The target is a copper amine oxidase-like N-terminal domain-containing protein from Sporotomaculum syntrophicum: MLFSNIRVVVDGALLLDTDEPFLLNGRVYVPLRTVAEALDKEVAWQDNLVLIGSGKQGLLLPYLAPPSVHGVNWRVGESQVNGTVYEQGFHVVGMKGWKEADMTFNVGQKYIKEISGSIALDDGNKENVQPVKVKIMLDKEIIWQGTLKSGQKPIPITIKPAVKSRQIIVQMDNLAETRIDFIGFKAKY

Our starting binder is a nanobody, numbered sequentially along its chain: QVQLVESGGGSVQAGGSLRLSCVASGDTDSIDLVGWFRQAPGKEREGVAALRPLLDTTYYADSVKGRFTVSLDNAKNTVYLQMNSLKPEDTALYYCAARTKYPSPSDGYEGYAYWGQGTQVTVSA

A model of the two together, with the target as the first chain:
């Protein structure tokens, strides 16, 4: 670590009462909490995640709990639907040999105030894929269900269950090897 | 820790039935998904059926759908695989496996952290 009297200016104001920034391997390292708070963002620590500004805006479901999956592969990342790129969300891709699949988030009796985002078939799918049935559940309670068809715009979802739940479950039927995008799909709690 | 023990394997003629059992012990409350897998000599291990214990949701591979049924007895911490209309192609070593509620990237084959020893099923023509 190299200390060289590095100072941080946030929106034109000198940052005071903070640990001194330092150089390491040609990179500047700054005190995260002080900088984030100067930008009016909260900082929290959860498991191995540093969360900046995520309190009232919610977390993408995989950041709330790592999903336990059956019959799909999944990834956090961007998606493309009808030519529009969406930078935040996650997706699933059905695995060969399984018609039915699920994505289960074990949230341990967490209060779920709201679930929101959009759902769509990705542009990377083959043309004319079979319709995919999707259910979203809190434990045994179905809180949303629908069918995804080729060429549709993203379907917006906003559900305010305001209940505790052990699991958030996404069940998918007739999935085949289809990719489904969960665009900005978050839970507030 | 979770331990899994399979039983119920054996030999049967084509068209027959067998019921496999998978008894779980240890930290069974941590189990989120139970899977049945099989491996024939010279072939890759493949998934056969799966069950989510919390909601008793079941899944079947296309090759066994309609012939195999997976079920749960919570009181005995036991998952069953009922295999009907057996074919010589079903001959394999059958394993049960469990995935926990909080999966790790370092978990075993297909994300299943715990595996039984296997039970042999042989189907003669």
């Amino acid at each position: 670590m190299l200390f060289s009297n590095i100072r941080v200016v946030v929106d034109g104001a000198l940052l005071l009462d903070t640990d001194e920034p330092f150089l390491l391997n040609g990179r500047v390292y700054v005190p995260l909490r002080t900088v984030a708070e100067a930008l009016d963002k909260e900082v929290a620590w959860q498991d191995n995640l540093v969360l900046i500004g995520s309190g009232k805006q919610g977390l993408l479901l995989p950041y709330l709990a790592p999903p336990s999956v059956h019959g799909v592969n999944w990834r956090v990342g961007e998606s493309q639907v009808n030519g529009t790129v969406y930078e935040q969300g996650f997706h699933v891709v059905g695995m060969k040999g399984w018609k039915e699949a699920d994505m289960t988030f074990n949230v341990g009796q967490k209060y779920i105030k709201e679930i929101s985002g959009s759902i769509a078939l990705d542009d990377g799918n083959k043309e004319n894929v079979q319709p995919v049935k999707v259910k979203i559940m809190l434990d045994k309670e179905i809180i949303w269900q629908g069918t995804l068809k080729s060429g549709q715009k993203p379907i917006p979802i906003t559900i305010k269950p305001a209940v505790k739940s052990r699991q958030i479950i996404v069940q998918m039927d007739n999935l085949a090897e289809t990719r489904i995008d969960f665009i900005g799909f978050k839970a507030k709690y | 820790q979770v331990q899994l023990v399979e039983s119920g394997g054996g030999s049967v003629q084509a068209g027959g039935s067998l019921r496999l059992s998978c008894v779980a012990s240890g930290d069974t409350d941590s189990i989120d998904l139970v899977g049945w897998f099989r491996q024939a000599p010279g072939k890759e291990r493949e998934g056969v059926a799966a069950l989510r214990p919390l909601l008793d949701t079941t899944y079947y591979a296309d090759s066994v759908k309609g012939r195999f049924t997976v079920s749960l007895d919570n009181a005995k911490n036991t998952v069953y695989l009922q295999m009907n209309s057996l074919k010589p192609e079903d001959t394999a070593l059958y394993y049960c496996a469990a995935r926990t509620k909080y999966p790790s990237p370092s978990d075993g084959y297909e994300g299943y952290a715990y595996w039984g020893q296997g039970t042999q099923v042989t189907v003669s023509a």

The site is a face of strands carrying the target's Ser68, His70, Asp102 and Asn106, bordered by loops bearing Trp98, Asp139 and Arg166. Nobody has measured binding here; every structure and outcome is a computer prediction. We compare each variant with the template, the best design so far.

## Variant 1: R52Y

The binder's Arg52, in CDR2, hydrogen-bonds to the target's Ser68 and forms a salt bridge with Asp102. The R52Y variant is predicted to associate far less readily than the template. No reliable pose emerges, probably because tyrosine supplies neither arginine's charge nor its several hydrogen-bond donors.

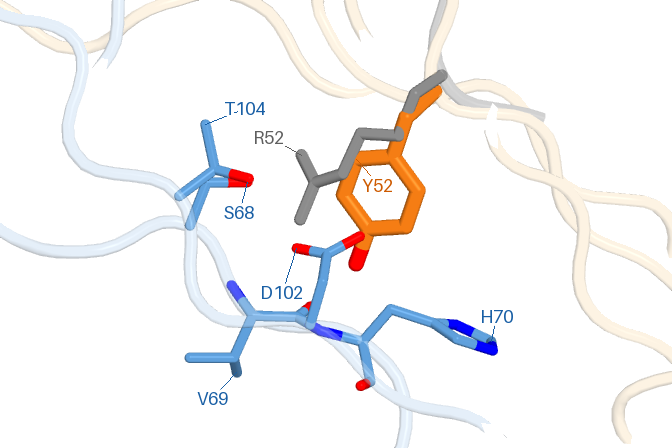
R52Y overlaid on the earlier pose near target Ser68 and Asp102, with the old side chain gray, the new one orange and target residues blue. Throughout, dashed lines are the polar contacts of just the one model drawn; a bond that most other predictions lack is treated as absent in the text.

## Variant 2: L54F/R99L

The binder's Leu54, in CDR2, rests against the target's Arg166 and Gln167, while Arg99, in CDR3, hydrogen-bonds to the target's Val69 backbone. After L54F/R99L, the modelled binder holds on more tightly, and this becomes the template.

Phe54 additionally reaches Asp139, Leu99 packs against Ser68, and the binder's Glu110 picks up target Val69 and Gly71. Broader packing may help, though we cannot credit either edit alone.

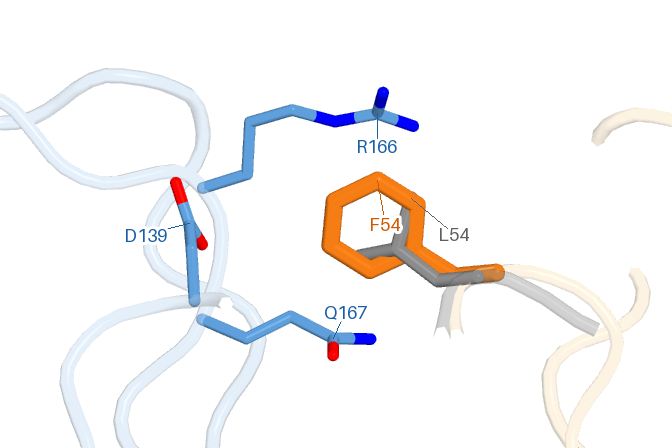
L54F beside target Asp139, Arg166 and Gln167.

## Variant 3: F54H/Y59K

We've just met Phe54's partners. The binder's Tyr59, also in CDR2, lies against the target's His70, Trp98, Glu100, Ala101 and Asp102, hydrogen-bonding to the last. With F54H/Y59K, binding is expected to fall sharply, and the model finds no convincing pose. Lysine might seem suited to those acids, but it gives up a broad ring; the more polar histidine could also contribute.

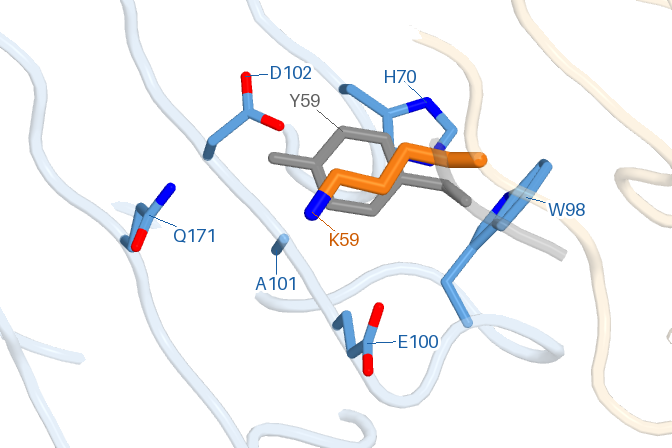
Y59K near target His70, Trp98, Glu100 and Asp102.

## Variant 4: L55E/P103H

The binder's Leu55, in CDR2, contacts the target's Asp139, Lys140 and Ile169; Pro103, in CDR3, contacts Pro67 and Ser68. L55E/P103H makes predicted binding much worse, leaving the pose uncertain. Glutamate may be unwelcome beside Asp139 and the greasy Ile169, but histidine's share is unknown.

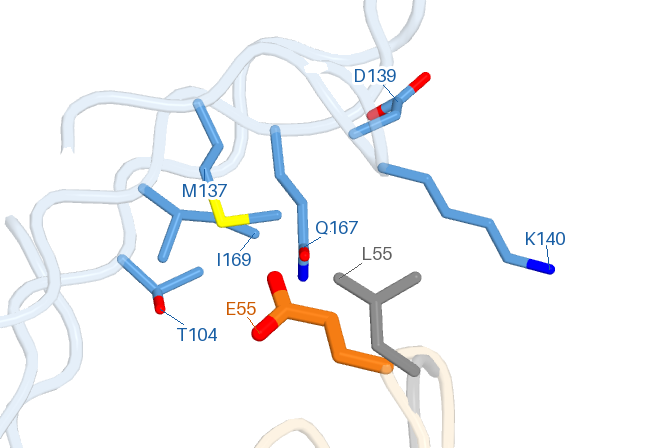
L55E overlaid on the earlier pose near target Asp139, Lys140 and Ile169.

## Variant 5: T100V/Y102Q

In CDR3, Thr100 grazes the target's Ser68, and Tyr102 leans on Asn106. For T100V/Y102Q, we'd expect binding on par with the template, which we keep.

Val100 makes no lasting contact, and Gln102 meets target Pro66. The binder also loses contacts from Asp32 to Gln167, Lys101 to Asn106 and Pro103 to Ser68, suggesting these are dispensable.

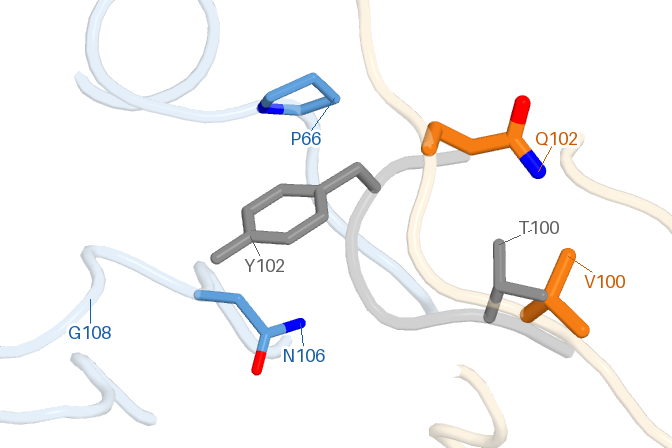
T100V/Y102Q with target Pro66 and Asn106.

## Variant 6: L33Y

The binder's Leu33, in CDR1, sits against the target's His70. The L33Y variant associates far less readily in the prediction, without a trustworthy pose. A tyrosine ring is plausibly too large for this spot.

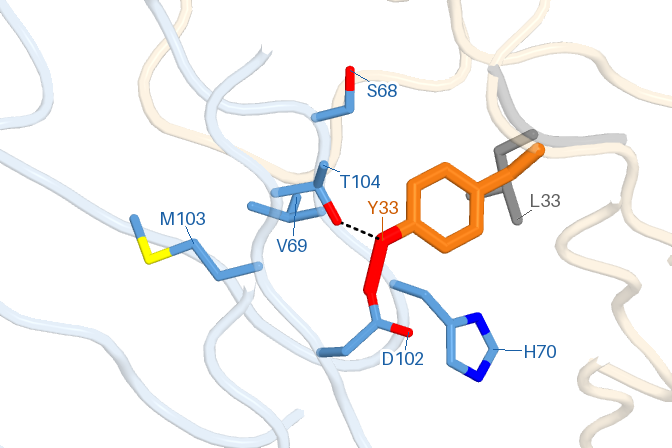
L33Y near target Ser68, His70 and Asp102.

## Variant 7: L55F/Y59I

We return to the binder's Leu55, by target Asp139 and Ile169, and Tyr59, spanning His70, Trp98 and Asp102. After L55F/Y59I, the predicted hold is much looser, with no dependable pose. Both replacements are hydrophobic, so greasiness alone seems insufficient: phenylalanine may crowd its neighbours, and isoleucine cannot make tyrosine's hydrogen bond.

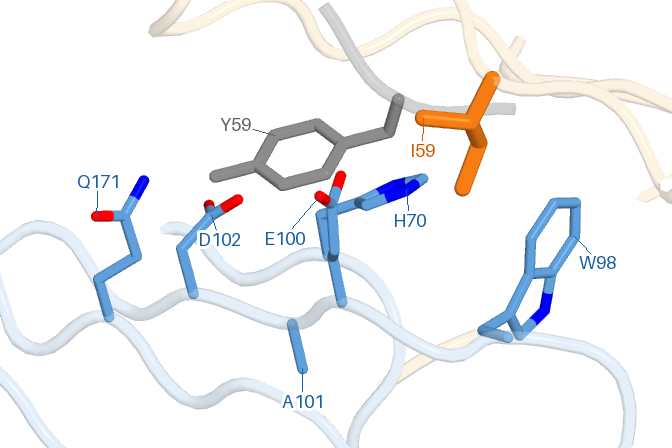
Y59I near target His70, Trp98 and Asp102.

## Variant 8: D32Y

The binder's Asp32, in CDR1, hydrogen-bonds to the target's Ser68, Asn106 and Gln167. With D32Y, expected binding drops steeply, and the model cannot place the binder reliably. A compact carboxylate can accept bonds from several directions, which a bulky ring probably cannot reproduce.

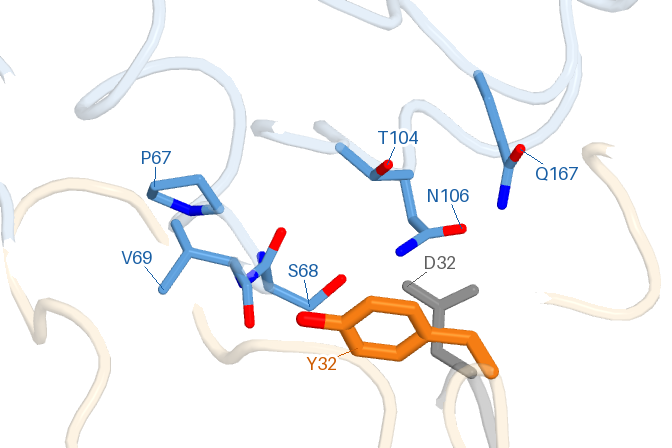
D32Y overlaid on the earlier pose near target Ser68, Asn106 and Gln167.

## Variant 9: A50P/Y102N

The binder's Ala50, at the start of CDR2, just brushes the target's His70, and Tyr102 rests on Asn106. A50P/Y102N makes computed binding far worse, with no credible pose. Since position 102 tolerated glutamine, we might suspect proline of distorting the backbone, but neither edit is tested alone.

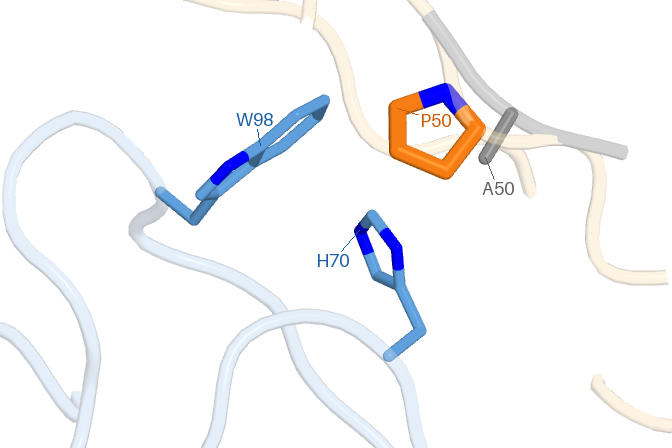
A50P overlaid on the earlier pose near target His70 and Trp98.

## Variant 10: L55D

This edit changes only the binder's Leu55, which packs against the target's Asp139, Lys140 and Ile169. For L55D, we'd expect much weaker binding than the template's.

The pose shifts, and Asp55 has no stable partner. The binder's Glu44 gains a salt bridge to target Lys96, but Asp32 loses its bonds to Asn106 and Gln167, and Arg52 its bond to the Ser68 backbone. As with glutamate, lost hydrophobic packing and repulsion from Asp139 are plausible causes.

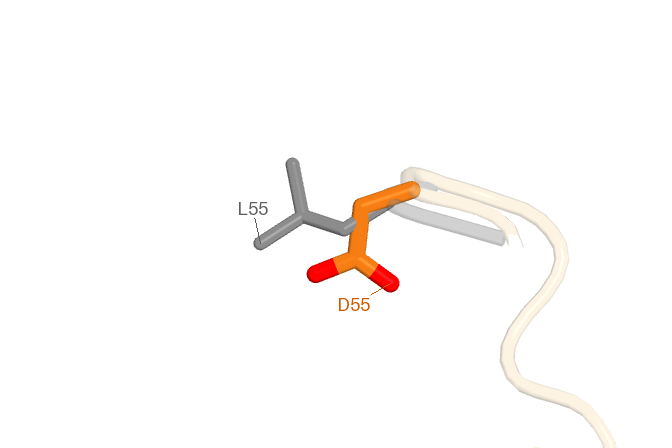
L55D with the old binder overlaid on the new pose, and no target residue close enough to draw.

## Variant 11: P105G

The binder's Pro105, in CDR3, packs against the target's Asp47 and Pro66. The P105G variant is predicted to associate more readily, and becomes the template.

Gly105 only skims Pro66, so the contacts don't explain the gain. Perhaps a more flexible backbone lets the loop settle better.

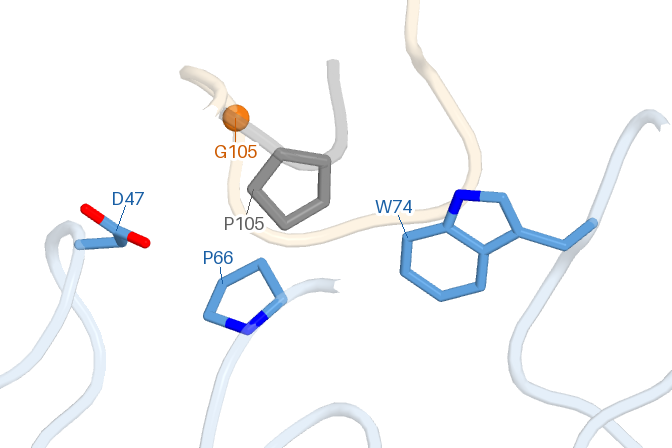
P105G with target Asp47, Pro66 and Trp74.

## Variant 12: R52A/F54L

The binder's Arg52 now bonds to the target's Ser68, Thr104 and Asp102, while Phe54 covers Asp139, Arg166 and Gln167. After R52A/F54L, the modelled hold is far looser, and the pose is unresolved. Leucine occupied position 54 in the starting complex, so losing arginine's polar network is the likelier cause, consistent with R52Y.

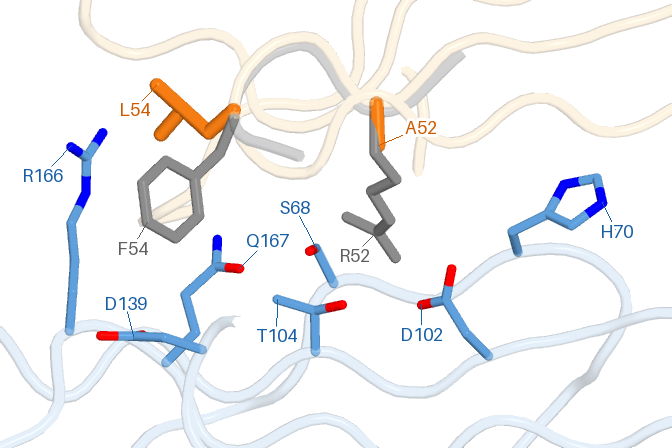
R52A/F54L overlaid on the earlier pose near target Ser68, Asp102, Asp139 and Arg166.

## Variant 13: S106D/D107N

In CDR3, Ser106 has no consistent target contact, and Asp107 lightly touches the target's Trp74. With S106D/D107N, binding is expected to stay level, and the template stands.

Asp106 packs on target Val76 and makes a backbone hydrogen bond with it, while Asn107 meets Arg75. These contacts bring no evident gain, perhaps because exposed polar groups are equally comfortable in water.

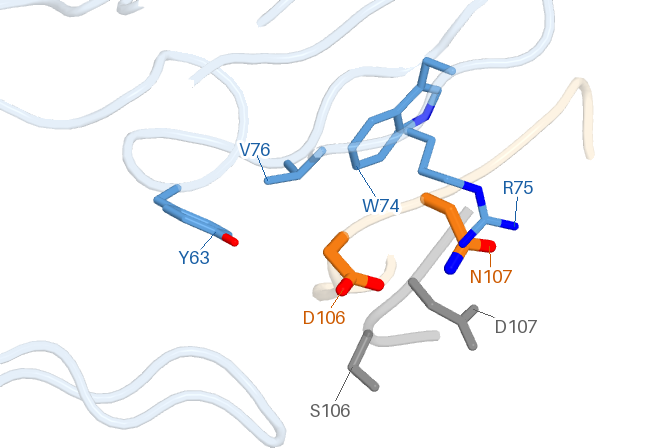
S106D/D107N near target Trp74, Arg75 and Val76, with the old binder overlaid on the new pose.

## Variant 14: P103N/D107S

The binder's Pro103 lies against the target's Pro67 and Ser68, and Asp107 grazes Trp74. P103N/D107S makes predicted binding better, giving us a new template.

Asn103 has no steady partner, but Ser107 packs on Asn73 and hydrogen-bonds to the Trp74 backbone. The binder's Ser104 meets Pro66, and Arg52 packs onto Asp102 and Thr104. Its Lys101 leaves Asn106 and the like-charged Arg166. The loop seems to resettle favorably, though we can't separate the two edits.

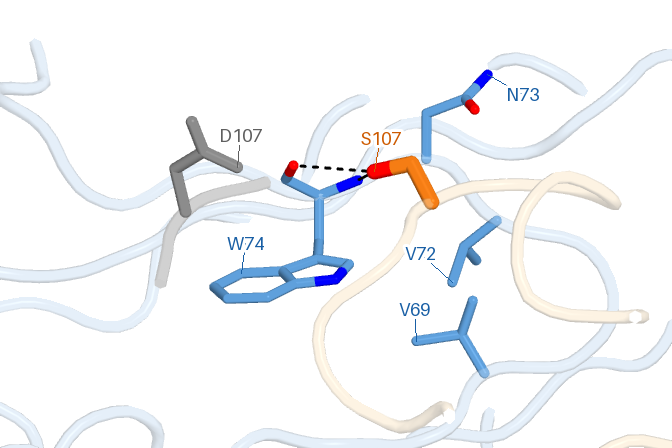
D107S near target Val72, Asn73 and Trp74, with the old binder overlaid on the new pose.

## Variant 15: L55Y/Y59V

The binder's Leu55 touches the target's Asp139 and Lys140, and Tyr59 still spans His70, Trp98 and Asp102. For L55Y/Y59V, we'd expect far weaker binding, and no firm pose appears. Added bulk at 55, the lost ring and hydroxyl at 59, or both could be responsible.

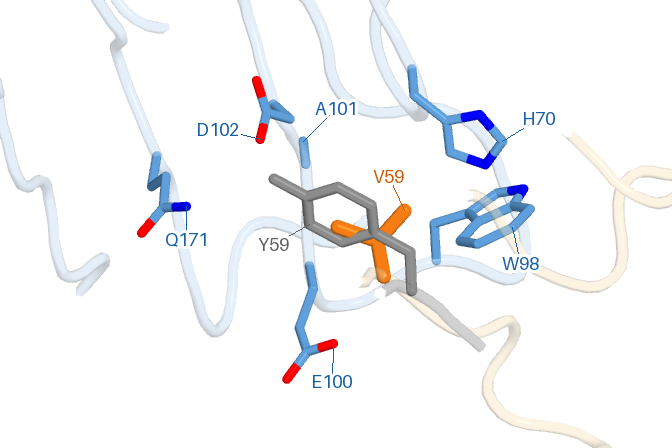
Y59V near target His70, Trp98 and Asp102.

## What this target wants

The best design carries L54F/R99L/P103N/P105G/D107S, and is predicted to bind far better than the start, with a confidently modelled interface: QVQLVESGGGSVQAGGSLRLSCVASGDTDSIDLVGWFRQAPGKEREGVAALRPFLDTTYYADSVKGRFTVSLDNAKNTVYLQMNSLKPEDTALYYCAALTKYNSGSSGYEGYAYWGQGTQVTVSA

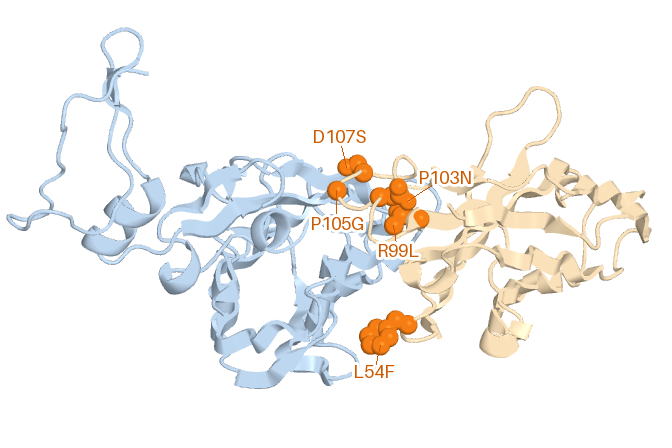
The final complex, with the target pale blue, the binder pale orange and changed side chains as orange spheres.

The predictions favor keeping the binder's polar anchors: Arg52 for the target's Ser68, Thr104 and Asp102, and compact Asp32 for Ser68, Asn106 and Gln167. Beside them, they favor a medium hydrophobic side chain at 55 and tyrosine at 59, across target His70 and Trp98, although Tyr59 is never edited alone. Phe54 against target Arg166 and Leu99 against Ser68 are favored as a pair.

In CDR3, the models prefer glycine at 105 and, together, asparagine at 103 and serine at 107. The resulting loop makes backbone hydrogen bonds with the target's Pro67, Val72, Asn73 and Trp74, so flexibility and small side chains appear to suit this edge.

The predictions argue against tyrosine at binder positions 32, 33 or 52, and against an acid at 55. With less certainty, because those edits come in pairs, they also discourage rings at 55, proline at 50 and removing the ring at 59.